Researcher: The site on this target, an SMP-30/gluconolactonase/LRE family protein from Pseudomonadota, poses a mixed chemical problem. An exposed strand offers backbone groups that want hydrogen-bonding partners, while greasy and aromatic side chains sit close to arginines and an aspartate. A binder has to satisfy both. The binder here is a 66-residue minibinder.
Target sequence: VGALYRYSAGQREPLAAQLNDLIVPNGLAFSPDGRTMYLSDSHPSVQAIWAFDYDIDSGTPHNRRLFVDMRQHPGRPDGAAVDSEGGYWICANDAGLIHRFSPDGRLDRSLAVPVLKPSMCAFGGRDLDTLFVTSIRPAGDLSDQPLAGGVFALQPGVKGLEETFFNN
Starting binder sequence: HNIIFLIMFTDSEGGIRVRIMGMSPMDEEDLETLKEMIEEAFKDDEEKREKALEAAEKLFELNKAQ

This is the structural model for those sequences.
Amino acid sequence: VGALYRYSAGQREPLAAQLNDLIVPNGLAFSPDGRTMYLSDSHPSVQAIWAFDYDIDSGTPHNRRLFVDMRQHPGRPDGAAVDSEGGYWICANDAGLIHRFSPDGRLDRSLAVPVLKPSMCAFGGRDLDTLFVTSIRPAGDLSDQPLAGGVFALQPGVKGLEETFFNN
Amino acid sequence: HNIIFLIMFTDSEGGIRVRIMGMSPMDEEDLETLKEMIEEAFKDDEEKREKALEAAEKLFELNKAQ
Repeated sequence: VGALYRYSAGQREPLAAQLNDLIVPNGLAFSPDGRTMYLSDSHPSVQAIWAFDYDIDSGTPHNRRLFVDMRQHPGRPDGAAVDSEGGYWICANDAGLIHRFSPDGRLDRSLAVPVLKPSMCAFGGRDLDTLFVTSIRPAGDLSDQPLAGGVFALQPGVKGLEETFFNN
Repeated sequence: HNIIFLIMFTDSEGGIRVRIMGMSPMDEEDLETLKEMIEEAFKDDEEKREKALEAAEKLFELNKAQ
């Protein structure tokens, strides 16, 4: 069972789940103007990316809607990042791909990585023009993906937005 | 306005995973308040509490390095 929590500076109310009907939430990212929040759930029973209208002043998402049905595309949704054109990039775990979805939810590009399990991605580099991708190193025989667990640098052809992540 | 989102879930191996994102850098007062909120919210779940506290402290250190 998963949840999304929000803390606002100066808050006196107890910390409470803002979304508590999640199972494996991931892929949190915001549109360039900050008015759309994206969130995925990679649990086999869900496999979806949602979009929310986001109230910048209150930090409150609302009007949840299906952005992408990931059952229609290879891979399971994992970490994500939004680029400066509003494209939503998401690691397609188990497919060895990073998908880009346009703001209207259309898949318009996929980039390959030399491993099956890309896990997180983020824009970086001098001009935020490099997409860095981390990966999972699974147990067992890795002769078909010797670079599993590696970090890859891709050139997506678009600049990103700066974000901060922490994953345990 | 400084807003922090925290995503928490149980992974396939039963472990607690926490991801945290801040919309702007937090100062020490924000960190201490957030930690108090975490302590109270997860007072009955040691693993959730410890993972959330660790995530908050690491976000603060990352913000400070910027």

Modeller: Every structure and every binding outcome we discuss is computed; nothing has been measured. In the starting model, the binder's strand 1 lies along the target strand, with backbone hydrogen bonds from binder Asn2, Ile4, Leu6 and Met8 to target Ala9, Tyr7, Tyr5 and Ala3. Binder Phe5, Ile7, Phe9 and Met21 cover greasy target residues, and helix 1 rests on target Tyr7 and Leu15.

Researcher: Take I16V with L59I. Ile16 is in strand 2 and Leu59 in helix 2, and neither has a steady target contact. What happens?

Modeller: The variant ranks worse than the start, which remains the best design. Val16 still touches nothing steadily, while Ile59 now packs against target Phe165 and Phe166. The added contacts don't explain the drop.

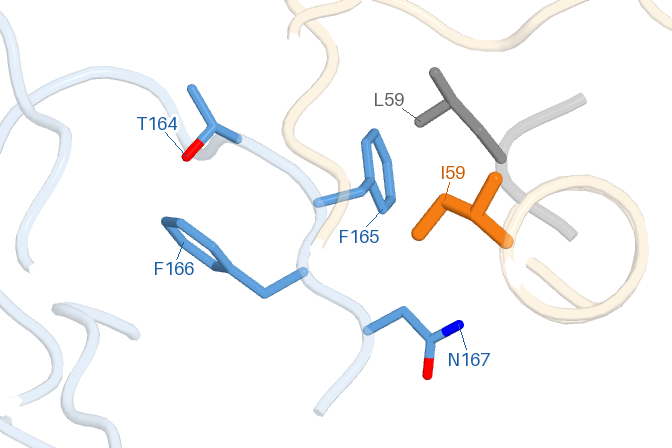
Close-up of L59I with target residues Thr164, Phe165, Phe166 and Asn167; old side chain gray, new one orange, target blue. Each close-up shows one of several predicted models, with close polar atoms joined by dashes; the text follows the consensus of the predictions, so the two can differ.

Researcher: Next is F9I. Phe9, in strand 1, packs on target Val24 and Pro25.

Modeller: This substitution is predicted to be highly damaging, so the start is kept. The pose shifts: Ile9 leaves Val24 and Pro25, rests on target Tyr5 and makes a backbone hydrogen bond with Ala3. A likely reason is that Ile is smaller than Phe and has no aromatic ring to cover that patch.

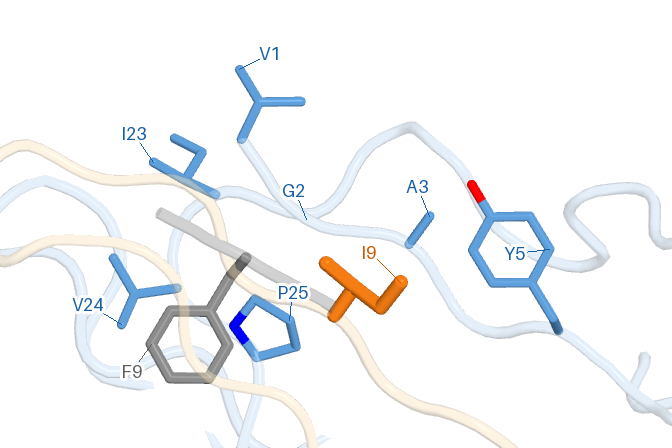
Close-up of F9I with target residues Val1, Gly2, Ala3, Tyr5, Ile23, Val24 and Pro25.

Researcher: And F5N? Phe5, in the middle of strand 1, packs on target Leu4, Arg6, Leu28, Phe30 and Tyr54.

Modeller: Predicted affinity rises, and this variant becomes the best design so far. Asn5 keeps only Leu4 from the old packing but hydrogen-bonds to target Tyr54. Nearby, binder Ile3 gains Gly59 and Ile7 gains Leu39. Perhaps the polar side chain suits Tyr54 in a way Phe cannot.

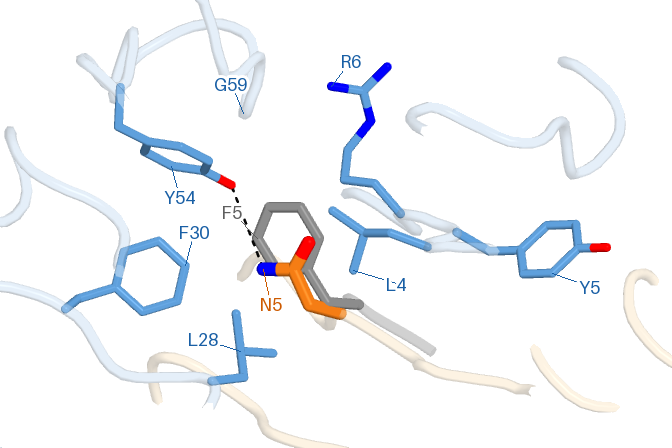
Close-up of F5N with target residues Leu4, Tyr5, Arg6, Leu28, Phe30, Tyr54 and Gly59.

Researcher: On that design, consider V18H. Val18, in strand 2, only grazes target Phe166, Asn167 and Asn168.

Modeller: It ranks far worse, and the Asn5 design stands. The prediction no longer settles on a binding pose, so there are no new contacts to read. His is larger and more polar than Val, which may be what this position resists.

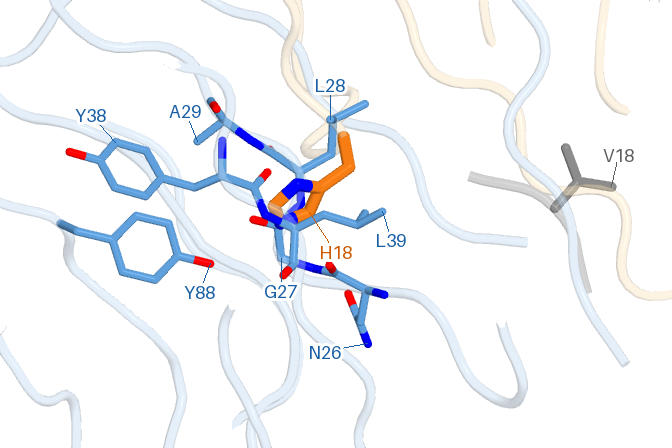
Close-up of V18H, laid onto the earlier design's pose, with target residues Asn26, Gly27, Leu28, Ala29, Tyr38, Leu39 and Tyr88.

Researcher: Now M8N together with R17E. Met8, in strand 1, makes a backbone hydrogen bond with target Ala3. Arg17, in strand 2, hydrogen-bonds to target Asn167 and to the backbone of Asn168.

Modeller: The pair is much inferior by the score, and the best design is unchanged. Again no trustworthy pose emerges. R17E reverses a charge and M8N swaps a greasy side chain for a polar one; either could be responsible, and nothing here separates them.

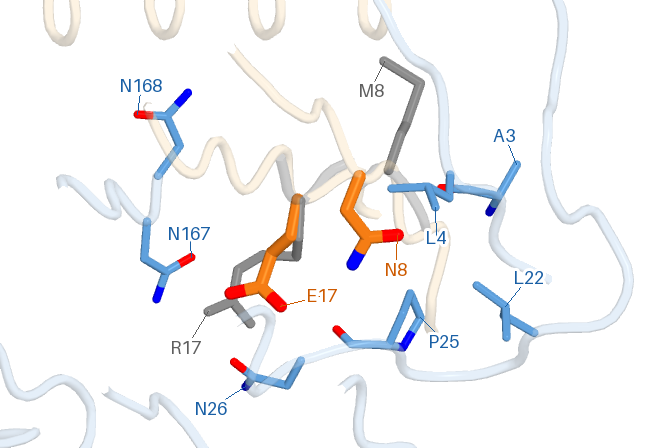
Close-up of M8N and R17E, laid onto the earlier design's pose, with target residues Ala3, Leu4, Leu22, Pro25, Asn26, Asn167 and Asn168.

Researcher: What about D30Q? Asp30, in helix 1, brushes target Tyr7 and Ala9.

Modeller: The substitution is tolerated: predicted binding is about the same, and the best design is not replaced. Gln30 packs on Ala9. Losing the negative charge seems to matter little here, perhaps because Asp30 has no strong contact to give up.

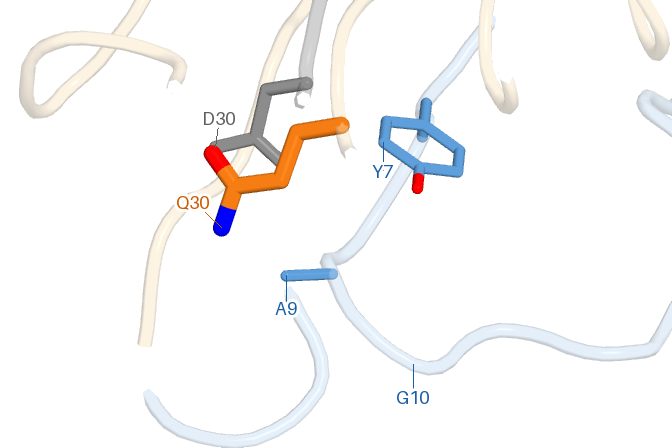
Close-up of D30Q with target residues Tyr7, Ala9 and Gly10.

Researcher: Then I20Y. Ile20, in strand 2, packs on target Phe166.

Modeller: Predicted affinity falls sharply, so the best design holds its place. Tyr20 packs on Phe165 instead, and the whole pose moves. Binder Leu6 and Met8 now pair with the backbone of Tyr7 and Tyr5, while Asn2 loses its bond with Ala9 and Ile3 loses Arg6 and Gly59. The bulk of Tyr probably doesn't fit without displacing the strand.

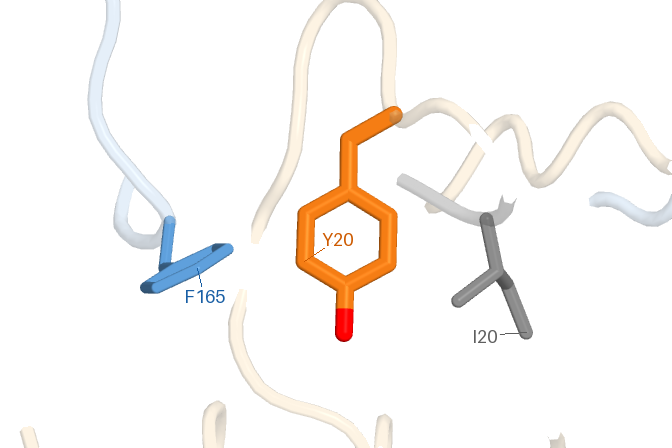
Close-up of I20Y, with the old binder laid onto the new pose and target residue Phe165.

Researcher: Consider I4R with I38L. Ile4, in strand 1, packs on target Tyr7 and bonds with its backbone. Ile38, in helix 1, lightly touches target Leu15.

Modeller: This variant is predicted to bind far worse and is dropped. The pose shifts. Arg4 packs on target Arg6 and Gly59 and hydrogen-bonds to the backbone of Asp57, while Leu38 packs on Leu15. The strand loses the Asn2 bond with Ala9. Placing one positive charge near another, at Arg6, is a plausible cost, though I38L is not tested separately.

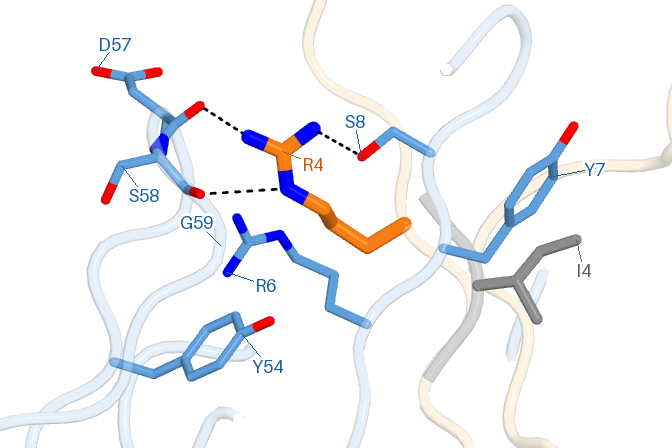
Close-up of I4R, with the old binder laid onto the new pose and target residues Arg6, Tyr7, Ser8, Tyr54, Asp57, Ser58 and Gly59.

Researcher: Next, H1N plus L6I. His1, in the N-terminal loop, barely meets target Ile56. Leu6, in strand 1, packs on target Tyr5 and bonds with its backbone.

Modeller: The double variant ranks better and becomes the best design so far. Ile6 keeps the backbone bond but not the packing, Asn1 grazes Ala9, and binder Arg19 loses a salt bridge with target Asp78. The contacts don't account for the gain, nor show which substitution brings it.

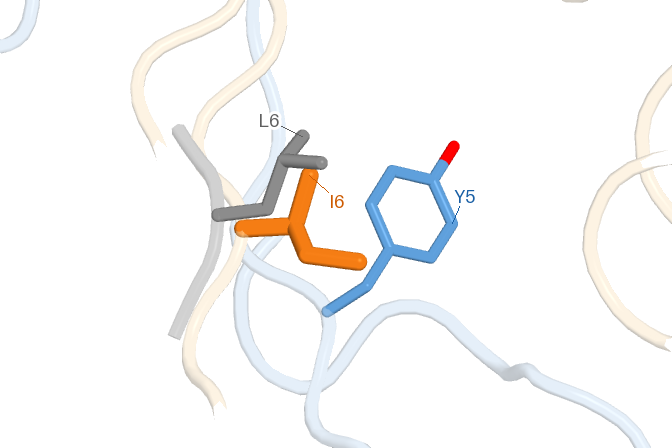
Close-up of L6I with target residue Tyr5.

Researcher: From there, I4V with R19A. Ile4 still packs on target Tyr7 and pairs with its backbone; Arg19, in strand 2, packs on target Asn26.

Modeller: The outcome is far worse, and the Asn1/Ile6 design is retained. No dependable pose is found. Val is smaller than Ile, and Ala removes both the length and the charge of Arg, so either loss may contribute.

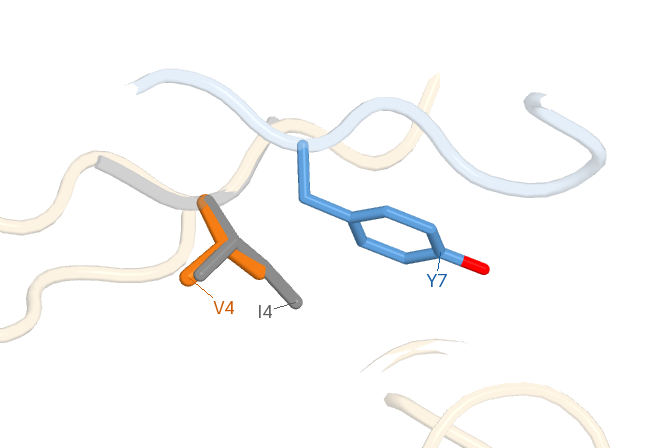
Close-up of I4V with target residue Tyr7.

Researcher: Now N5W by itself. Asn5 packs on target Leu4 and hydrogen-bonds to Tyr54.

Modeller: It ranks worse, so Asn5 stays. Yet Trp5 packs on much more: Leu4, Tyr5, Arg6, Gln18, Leu28, Phe30 and Tyr54. Arg19 also regains its salt bridge with Asp78. Against that, the Tyr54 hydrogen bond is gone and Ile3 loses Gly59. The missing polar contact may outweigh the extra packing.

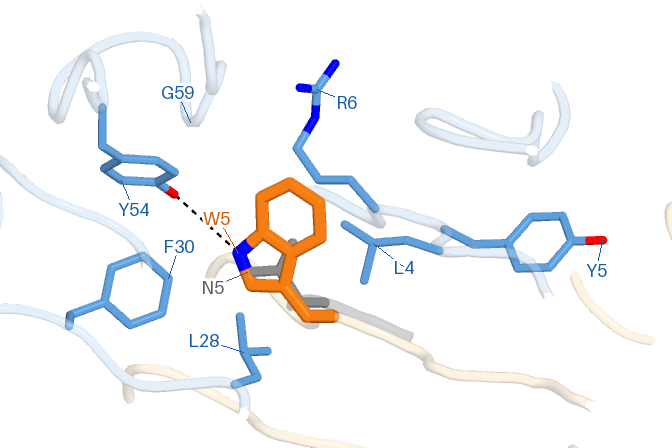
Close-up of N5W, made alone, with target residues Leu4, Tyr5, Arg6, Leu28, Phe30, Tyr54 and Gly59.

Researcher: What does I3L do? Ile3, in strand 1, packs on target Arg6 and Gly59.

Modeller: Predicted affinity falls, and the best design is untouched. Leu3 holds Gly59 and picks up Ser8 but leaves Arg6. Ile and Leu are equally greasy and alike in size, so the lost Arg6 packing is only a tentative explanation.

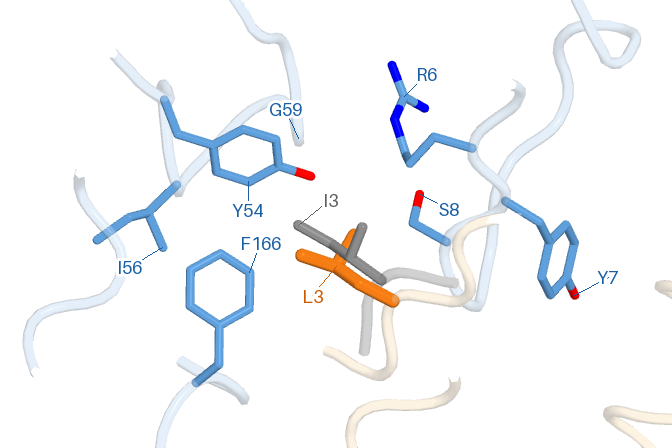
Close-up of I3L with target residues Arg6, Tyr7, Ser8, Tyr54, Ile56, Gly59 and Phe166.

Researcher: And N2K? Asn2, in the loop before strand 1, makes a backbone hydrogen bond with target Ala9.

Modeller: It is strongly damaging by prediction, and Asn2 is kept. Lys2 preserves that bond and even packs on Ala9, while Asn1 hydrogen-bonds to the backbone of Asp57. Nothing in these contacts explains so large a fall.

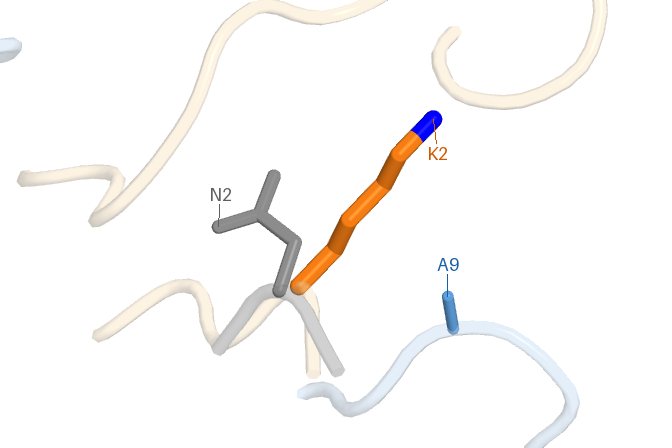
Close-up of N2K with target residue Ala9.

Researcher: Take M23H, D30F and T33V together. Met23, in a loop, packs on target Phe30. Asp30 grazes Tyr7, Ala9 and Gly10, and Thr33, also in helix 1, packs on Tyr7.

Modeller: The triple variant ranks far worse and goes no further. Its pose is not reliable, so no new contacts can be assigned. Exchanging greasy Met for more polar His may weaken the hold on Phe30, but the three substitutions can't be told apart.

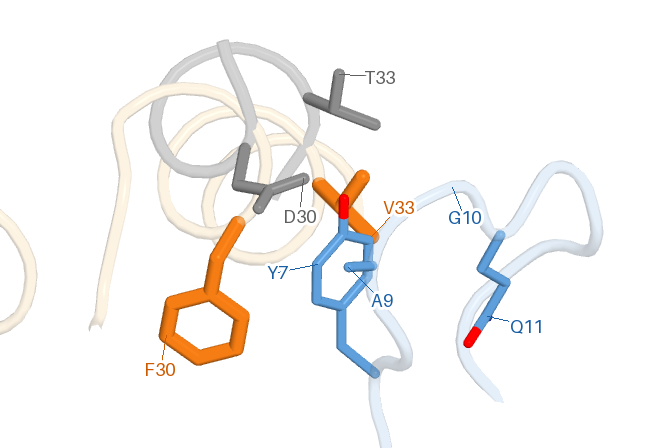
Close-up of T33V and D30F, laid onto the earlier design's pose, with target residues Tyr7, Ala9, Gly10 and Gln11.

Researcher: Next, I7T with M21I. Ile7, in strand 1, packs on target Pro25, Leu28 and Leu39; Met21, in strand 2, packs on Leu28 and Phe30.

Modeller: Predicted binding is much worse, and the best design remains. Thr7 touches Leu4 and Leu28 but loses Pro25 and Leu39, whereas Ile21 keeps both of Met21's partners. The smaller, more polar Thr looks the likelier culprit, though the pair is never split.

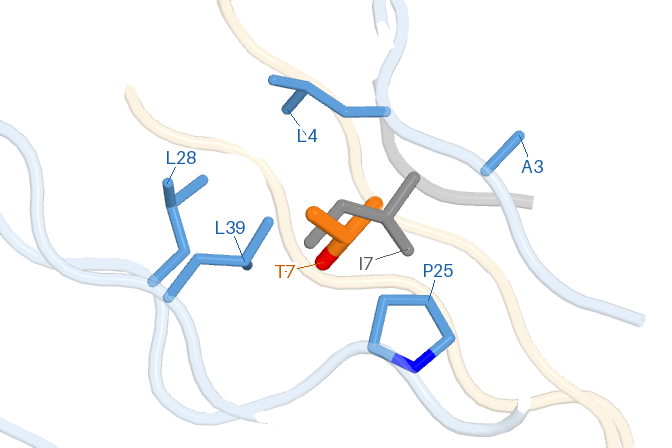
Close-up of I7T with target residues Ala3, Leu4, Pro25, Leu28 and Leu39.

Researcher: Now N5W again, this time with F9Y and N63Q. Asn5 has its Leu4 packing and Tyr54 hydrogen bond, Phe9 packs on target Val24 and Pro25, and Asn63, in helix 2, has no steady contact.

Modeller: This combination is superior by the score and replaces the best design. Trp5 packs broadly, now reaching Pro61 too, and also hydrogen-bonds to Tyr54. Tyr9 keeps Val24 and Pro25, Gln63 touches nothing steadily, and Arg19 regains its salt bridge with Asp78. Trp5 combining packing with the polar contact may help, but the share due to F9Y or N63Q is unknown.

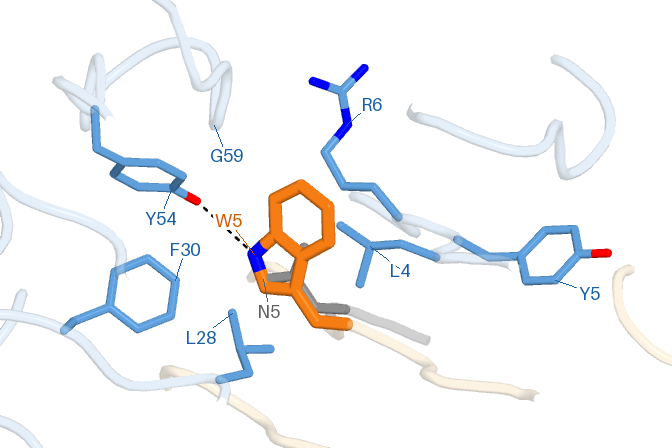
Close-up of N5W, made with F9Y and N63Q, with target residues Leu4, Tyr5, Arg6, Leu28, Phe30, Tyr54 and Gly59.

Researcher: So which design finishes on top?

Modeller: This last one. It carries H1N, F5W, L6I, F9Y and N63Q relative to the start, and is predicted to bind far better than the start does.
Final binder sequence: NNIIWIIMYTDSEGGIRVRIMGMSPMDEEDLETLKEMIEEAFKDDEEKREKALEAAEKLFELQKAQ

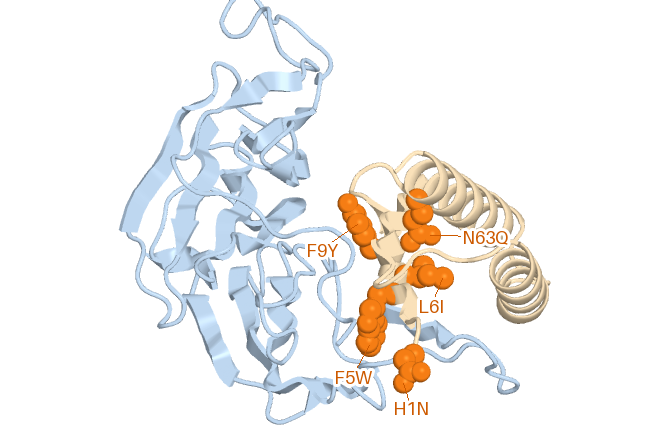
The whole final complex, target pale blue and binder pale orange, with side chains that differ from the start as orange spheres.

Researcher: What does this target want from a binder?

Modeller: The predictions favor a strand that pairs with the target's backbone from Ala3 to Ala9, carried by binder positions 2, 4, 6 and 8. Asn2 is best left alone, since Lys there is strongly disfavored even with its bond intact. Position 4 seems to want Ile: both Arg and Val coincide with large losses, though each has a companion substitution. Ile6 is compatible with the best designs.

On the strand's other positions, Ile3 is preferred to Leu. Position 7 probably wants a greasy side chain for Pro25 and Leu28, and position 9 an aromatic one, Phe or Tyr, against Val24 and Pro25. Position 5 depends on context: Asn beats Phe, and Trp ranks well only alongside F9Y and N63Q. Both favored versions hydrogen-bond to Tyr54.

In strand 2, avoid His at 18 and Tyr at 20. Keeping Arg17 and Arg19 is prudent, though neither is tested alone. Met21 and Met23 cover Phe30, and their replacements appear only in losing combinations. Helix 1 rests on Tyr7 and Leu15, and its position 30 accepts Asp or Gln. More contact is not by itself a sign of better predicted binding, as Trp5 alone and Ile59 both show.